The target was a GAF domain-containing protein from Comamonadaceae.

Target sequence: MNEIQWFVRACQIEGLEAALRELNARVPHRFTGVYRFEGDLMRSLALVDKAGEARPEHLAAVPFKDSFCQYVLREGGFQSGDTGADRRLDGHVYQGVVLSYHGVPVLDDAGQLFGSLCHFDQDSKELSDGEFAMMQRVARVIPAFLRSRSAGIALPAA

Starting minibinder sequence: MKLTEREKALLGIMAFFFRIFFKDKINIRPDGSFSLEDAENVERDPGLTPKARRFVRRYVRLQRKELQ

Here is the predicted structure of the unmutated complex.
Amino acid sequence: MNEIQWFVRACQIEGLEAALRELNARVPHRFTGVYRFEGDLMRSLALVDKAGEARPEHLAAVPFKDSFCQYVLREGGFQSGDTGADRRLDGHVYQGVVLSYHGVPVLDDAGQLFGSLCHFDQDSKELSDGEFAMMQRVARVIPAFLRSRSAGIALPAA
Amino acid sequence: MKLTEREKALLGIMAFFFRIFFKDKINIRPDGSFSLEDAENVERDPGLTPKARRFVRRYVRLQRKELQ
């Protein structure tokens, strides 16, 4: 319960991207992202690049059939520390290029499929069981924050 | 143009990953773009792993179709 208060507070005070930045800081992976399932597409809601170089508009929508998210949603989670050696991914366009991927489903309050939360990297990385469990825990609160922000969100001035 | 909507989306995502994974081998302009010629030079790099070469080859084919 209180193990995720840091994430909840970051979401409430600074927003989802800031909370994901704190989550990303706990793991060696370069990227942490949240994607919403939209049938044929996974739409990016937030993407953290540890190096500070990625721009979210370039990953605004990922075809579902071409994403690793398809495995997350079908299997209730997916972990690959070395996709190049992972036979489950044979033939996938990102195999051996996105070398690590660790993902969990994001379900809404009704238990319906919302999307996915993932860590990924161009290099092979491992994720501890504790940090994978942390992904599962924080994923549970993401849809509620997005709904409350949508209902009352004013975009900040630039 | 002959790309499907799925292929256009895939091309965009592959371009994002291409910029990240091969940034030392291409000239990235201020708007984030890079040339097809640079991607074709990466395709010819003998140091690529077989899976990386497959990714690069797929990107090059899609980008050629988009530009036709």
């Amino acid at each position: 319960m209180n193990e995720i208060q840091w994430f909840v507070r970051a979401c409430q005070i600074e927003g989802l991207e800031a909370a994901l930045r704190e989550l990303n800081a706990r793991v060696p992976h370069r990227f942490t992202g949240v994607y919403r399932f939209e049938g044929d597409l996974m739409r990016s809601l937030a993407l953290v690049d540890k190096a500070g170089e990625a721009r979210p508009e370039h990953l605004a929508a990922v075809p579902f059939k071409d994403s690793f998210c398809q495995y997350v949603l079908r299997e209730g989670g997916f972990q690959s520390g070395d996709t190049g050696a992972d036979r489950r991914l044979d033939g996938h366009v990102y195999q051996g290029v996105v070398l690590s991927y660790h993902g969990v489903p994001v379900l809404d309050d009704a238990g319906q499929l919302f999307g996915s939360l993932c860590h990924f990297d161009q290099d092979s990385k491992e994720l501890s069981d504790g940090e994978f469990a942390m992904m599962q825990r924080v994923a549970r609160v993401i849809p509620a924050f997005l709904r409350s922000r949508s209902a009352g969100i004013a975009l900040p001035a630039a | 143009m002959k790309l499907t909507e799925r292929e256009k989306a895939l091309l965009g995502i592959m371009a994002f990953f291409f910029r990240i994974f091969f940034k030392d081998k291409i000239n990235i302009r201020p708007d984030g773009s890079f040339s097809l010629e640079d991607a074709e030079n990466v395709e010819r790099d003998p140091g690529l792993t077989p899976k990386a070469r497959r990714f690069v080859r797929r990107y090059v084919r899609l980008q050629r179709k988009e530009l036709q």

All structures and binding outcomes described here were computed, not measured.

The first trial combined the binder substitutions F16D and F55R. F16, in helix 1, had rested against target F31, A54, H58 and L59, and F55, in helix 3, against target V93 and V97. The variant scored far below the starting sequence, which remained the working design. It could not be placed reliably on the target. Putting charges against two largely nonpolar patches was probably costly, although the effects could not be separated.

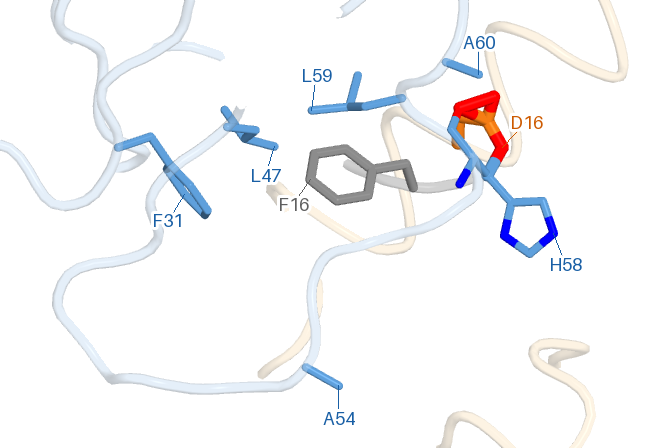
F16D near target F31, L47, A54, H58, L59 and A60, with the old side chain in gray, the new one in orange and target residues in blue. Only one of the repeated predictions is pictured each time, with dashes for its possible hydrogen bonds; the text counts only contacts that most of the models share.

The second trial paired M1S with F21K. Binder M1 had no steady target partner, while F21, in helix 1, lay against target V97, V98 and Q122. The pair was predicted to improve binding greatly, and both substitutions entered the working design. K21 still touched V97 and formed a hydrogen bond to the backbone of Q122, whereas S1 made no lasting contact. Lysine was thus the likelier contributor, perhaps because its hydrocarbon stem can lie against a valine while its charged tip reaches polar groups.

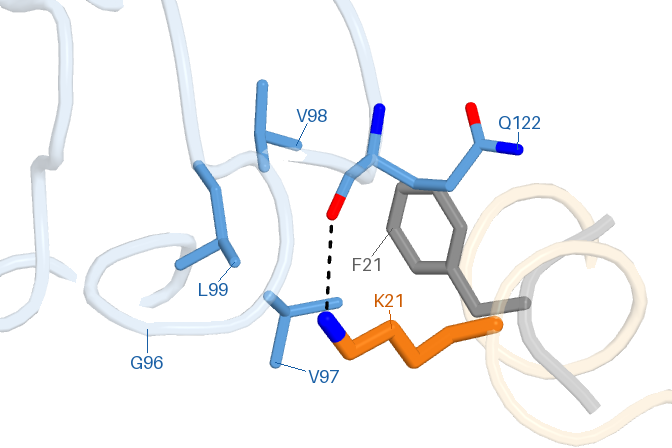
F21K beside target G96, V97, V98, L99 and Q122.

Next, K21L replaced that lysine, the partner of target V97 and the Q122 backbone. This variant fell far below the working design and had no dependable binding position. Leucine offers nonpolar surface but neither a charge nor a side-chain hydrogen bond, which suggested that the lysine's amino group mattered.

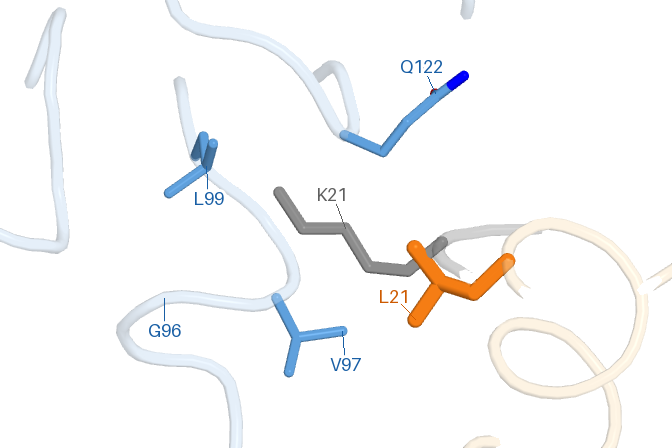
K21L beside target G96, V97, L99 and Q122.

F16A and F17Q together removed neighboring rings from helix 1. In the working design, F16 touched target F31, P56 and L59, and F17 touched target Y94, V98 and F120. Predicted binding was severely impaired, and no convincing complex emerged. The rings probably supplied much of the buried nonpolar surface, though this trial could not apportion the loss between them.

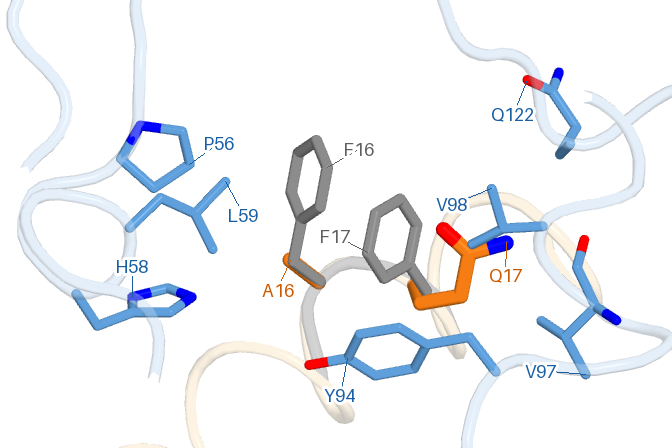
F16A and F17Q laid onto the working design's pose, near target P56, H58, L59, Y94, V97, V98 and Q122.

The fifth trial made K8R, at a binder position with no steady target contact, and K21Q, at the lysine that met target V97 and Q122. It scored far below the working design. R8 also found no partner. Q21 formed a hydrogen bond to Q122 but left V97, and binder R54 and F55 lost contact with target Q95 and V93, respectively. If position 21 was responsible, a neutral hydrogen-bonding group was apparently no substitute for lysine.

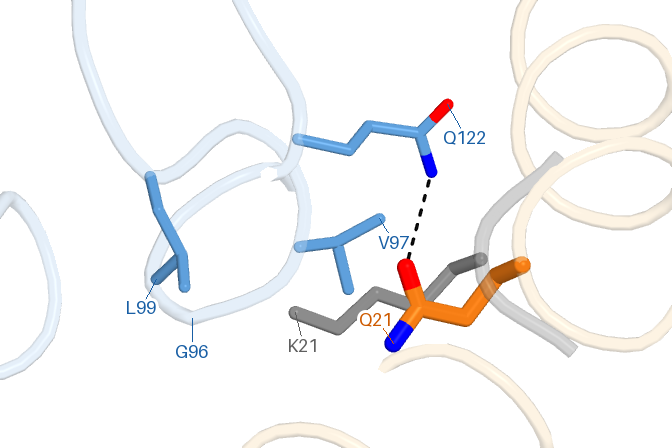
K21Q with target G96, V97, L99 and Q122.

F16V was then combined with K51N. Binder F16 lay on target F31, P56 and L59, while K51, in helix 3, touched target G84 and Q95, hydrogen-bonded to the G84 backbone and formed a salt bridge with D90. The substitutions were predicted to impair binding greatly. V16 kept only P56, and N51 instead hydrogen-bonded to target D82 and touched L99. Either the smaller nonpolar side chain or the missing charge could have accounted for the loss.

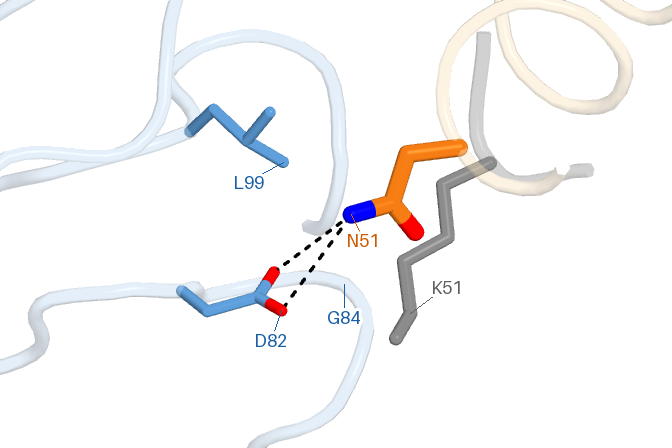
K51N near target D82, G84 and L99, with the earlier binder laid onto the new pose.

In the seventh trial, K21A shortened the lysine that met target V97 and Q122, and F55L replaced the ring lying on target V93 and V97. The result scored far below the working design, and its placement was uncertain. This agreed with the other replacements of K21, so it left open whether leucine was tolerable at position 55.

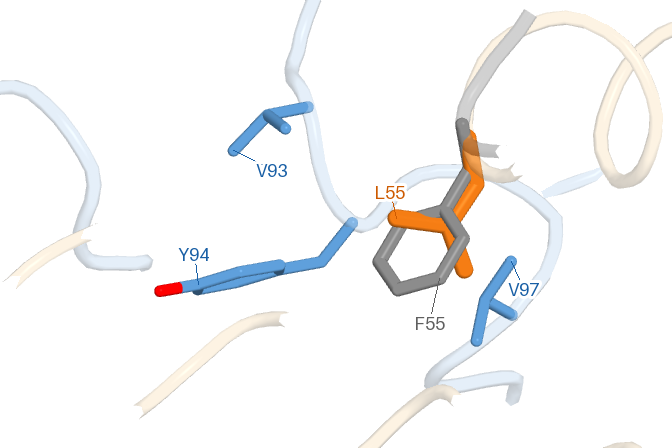
F55L laid onto the working design's pose, beside target V93, Y94 and V97.

F16M and R19G followed. Binder F16 contacted target F31, P56 and L59, whereas R19 only grazed P56. The variant scored about level with the working design and was not carried forward. M16 retained L59 as the binder shifted, bringing its I13 onto target H58 and its M14 onto target V97 while contacts with target P63 were lost. A long, flexible nonpolar side chain may have partly replaced the ring, with the new contacts offsetting the losses.

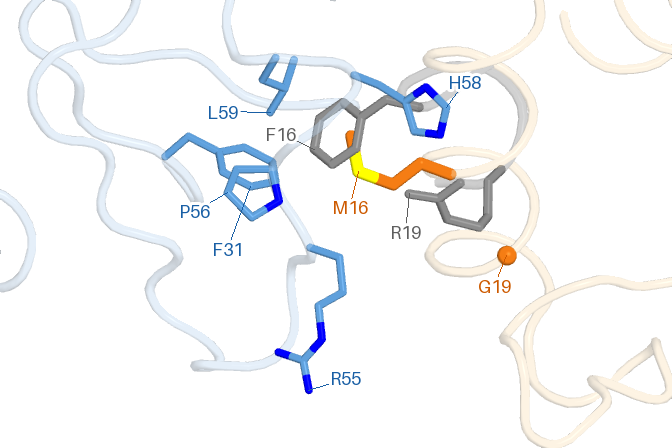
F16M and R19G near target F31, R55, P56, H58 and L59.

The ninth trial joined L10G to F55R. Binder L10 sat against target D66 and Y94, and F55 against target V93 and V97. Modelled binding deteriorated sharply, and no trustworthy arrangement was found. Glycine removes packing surface and tends to destabilize a helix, while arginine would bring a charge to the valines, so either could have been at fault.

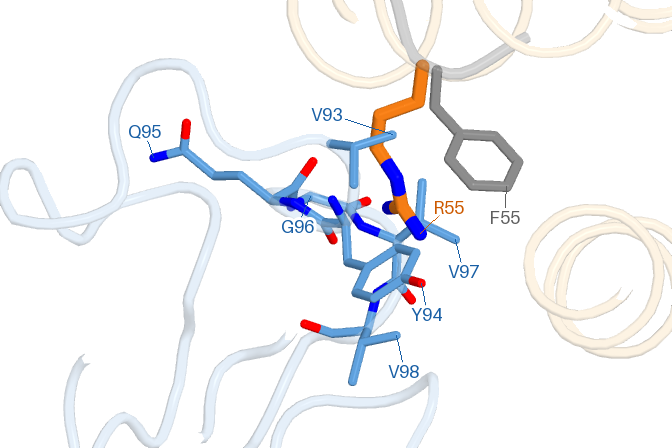
F55R laid onto the working design's pose, along target residues V93 through V98.

K21Y put a tyrosine where the binder's lysine met target V97 and the Q122 backbone. It was predicted to impair binding severely, leaving no well-defined complex. Although tyrosine can donate a hydrogen bond, its rigid, uncharged ring apparently could not do the work of a flexible, positively charged chain.

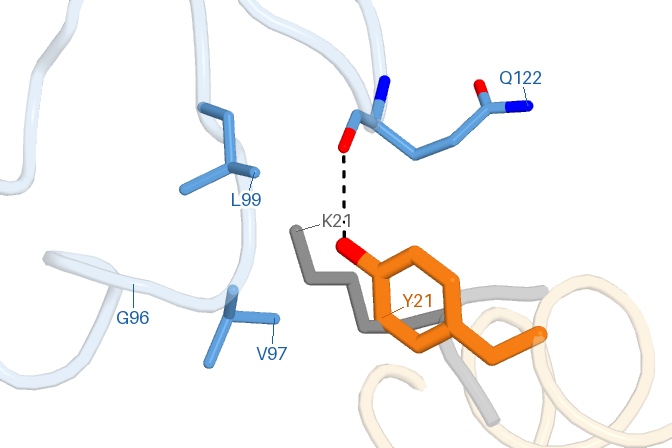
K21Y beside target G96, V97, L99 and Q122.

I20R changed a helix 1 residue that rested on target F31 and Q122. This variant scored far below the working design. In a shifted complex, R20 lay against target R30, bringing like charges close together. Repulsion, along with the loss of isoleucine's nonpolar packing, was a plausible cause.

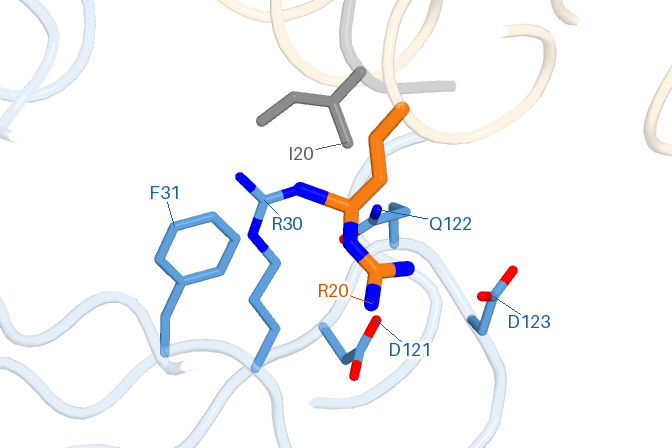
I20R among target R30, F31, D121, Q122 and D123.

A9R lengthened a small helix 1 side chain that touched target P63. The variant scored above the working design and took its place. R9 still touched P63, but the binder shifted: its I13 moved from target V62 to H58, and its M14 reached target V97. In this arrangement, binder K21 and K51 formed salt bridges with target D123 and D82, respectively. Because R9 gained no partner, its own contacts did not explain the improvement, which may have come from the repositioning.

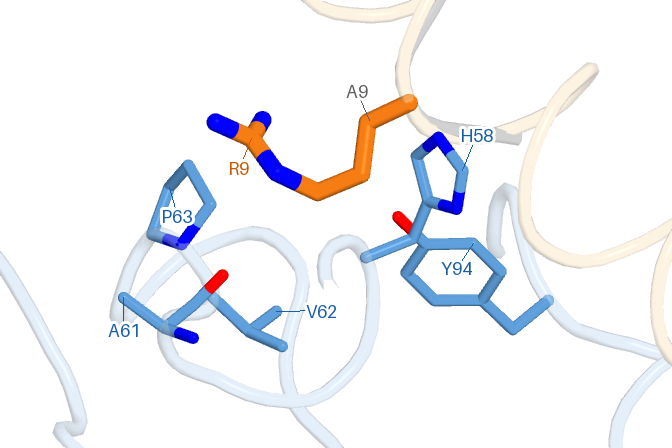
A9R near target H58, A61, V62, P63 and Y94, with the earlier binder laid onto the new pose.

The thirteenth trial made I20D, at an isoleucine that now touched target R30 and Q122. A large loss of binding was predicted. D20 formed a salt bridge with R30 and kept Q122, but the binder moved, separating its M14 from target V97 and its F17 from target F31. Since both charges had fared poorly here, the position seemed to need nonpolar packing more than an ion pair.

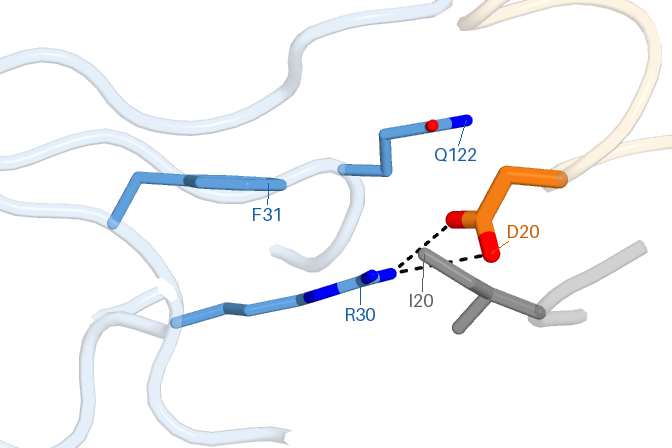
I20D beside target R30, F31 and Q122.

R9Y and M14A were tried together, altering the binder residues that touched target P63 and V97, respectively. The pair scored far below the working design. Y9 spread across target L41, A61 and P63, but A14 merely brushed target Y94, and in the shifted complex binder F17 left target F31 and V97. Broader contact at position 9 apparently did not make up for packing lost farther along the helix.

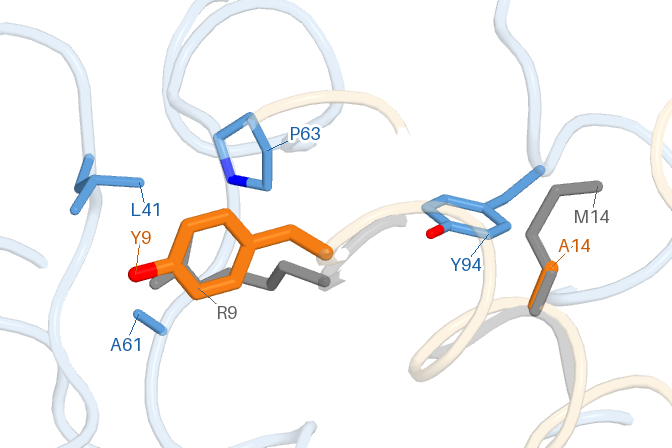
R9Y and M14A near target L41, A61, P63 and Y94, with the earlier binder laid onto the new pose.

Another trial combined G12N with K51Y. Binder G12 scarcely reached target H58, while K51 formed a salt bridge with target D82, touched L99 and hydrogen-bonded to S124. Together they were predicted to impair binding greatly. The binder shifted, with N12 resting on H58 and Y51 touching target G84 and Q95 and hydrogen-bonding to D90. The lost salt bridge or the added bulk at position 12 may have been responsible.

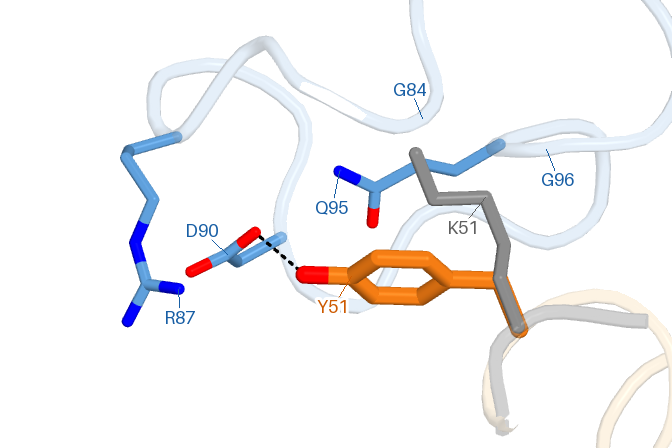
K51Y near target G84, R87, D90, Q95 and G96, with the earlier binder laid onto the new pose.

M14A was also made alone, trimming the methionine that lay on target V97. It scored below the working design. A14 only skimmed target Y94, and as the binder moved, its R6 lost the salt bridge to target D66. Methionine's reach probably helped hold helix 1 in place. The loss was smaller than when R9Y accompanied M14A, suggesting that the tyrosine had added a cost in that pairing.

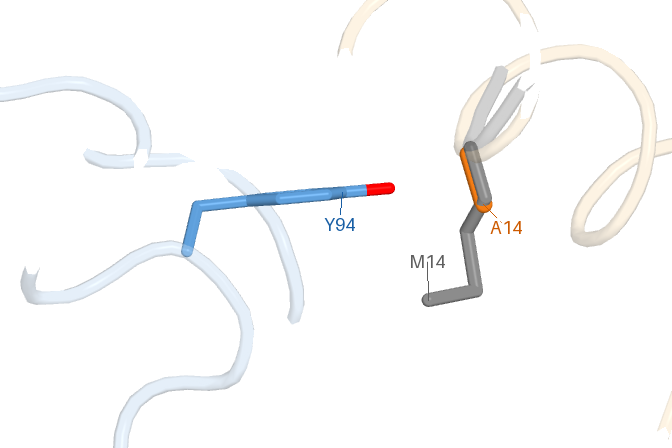
M14A beside target Y94, with the earlier binder laid onto the new pose.

The best design overall carried M1S, A9R and F21K. It scored far above the starting sequence, and its interface was predicted with confidence.

Final sequence: SKLTEREKRLLGIMAFFFRIKFKDKINIRPDGSFSLEDAENVERDPGLTPKARRFVRRYVRLQRKELQ

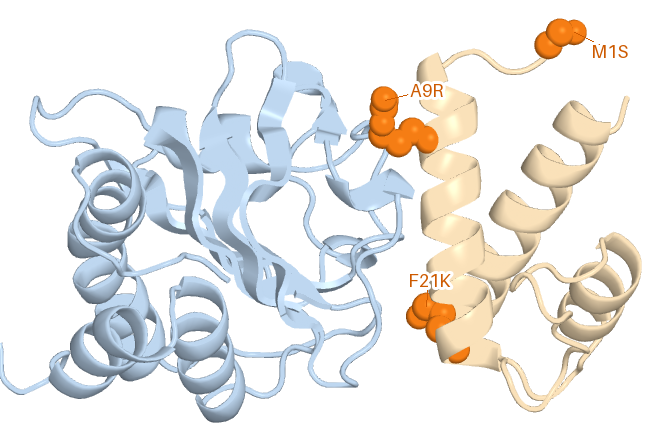
The final complex, with the target in pale blue, the binder in pale orange and the side chains changed by M1S, A9R and F21K as orange spheres.

Against this target, the predictions favored a nonpolar helical face bordered by positive side chains. Binder L10, I13, M14, F16 and F17, supported by F55, covered target F31, P56, H58, L59, V93, Y94, V97 and V98. Position 14 did better with methionine than alanine, and position 20 with isoleucine than either charge. Position 16 appeared to need a large nonpolar residue, although the evidence there, as at positions 10, 17, 51 and 55, came only from paired substitutions.

Around that face, the clearest preference was for lysine at binder position 21, reaching target Q122 and D123. The predictions also favored arginine at position 9, over target P63, and the best design had salt bridges from binder R6 and K51 to target D66 and D82. They argued against replacing K21 with a neutral residue, cutting back the nonpolar side chains, or introducing charge among them, even where a new salt bridge could form.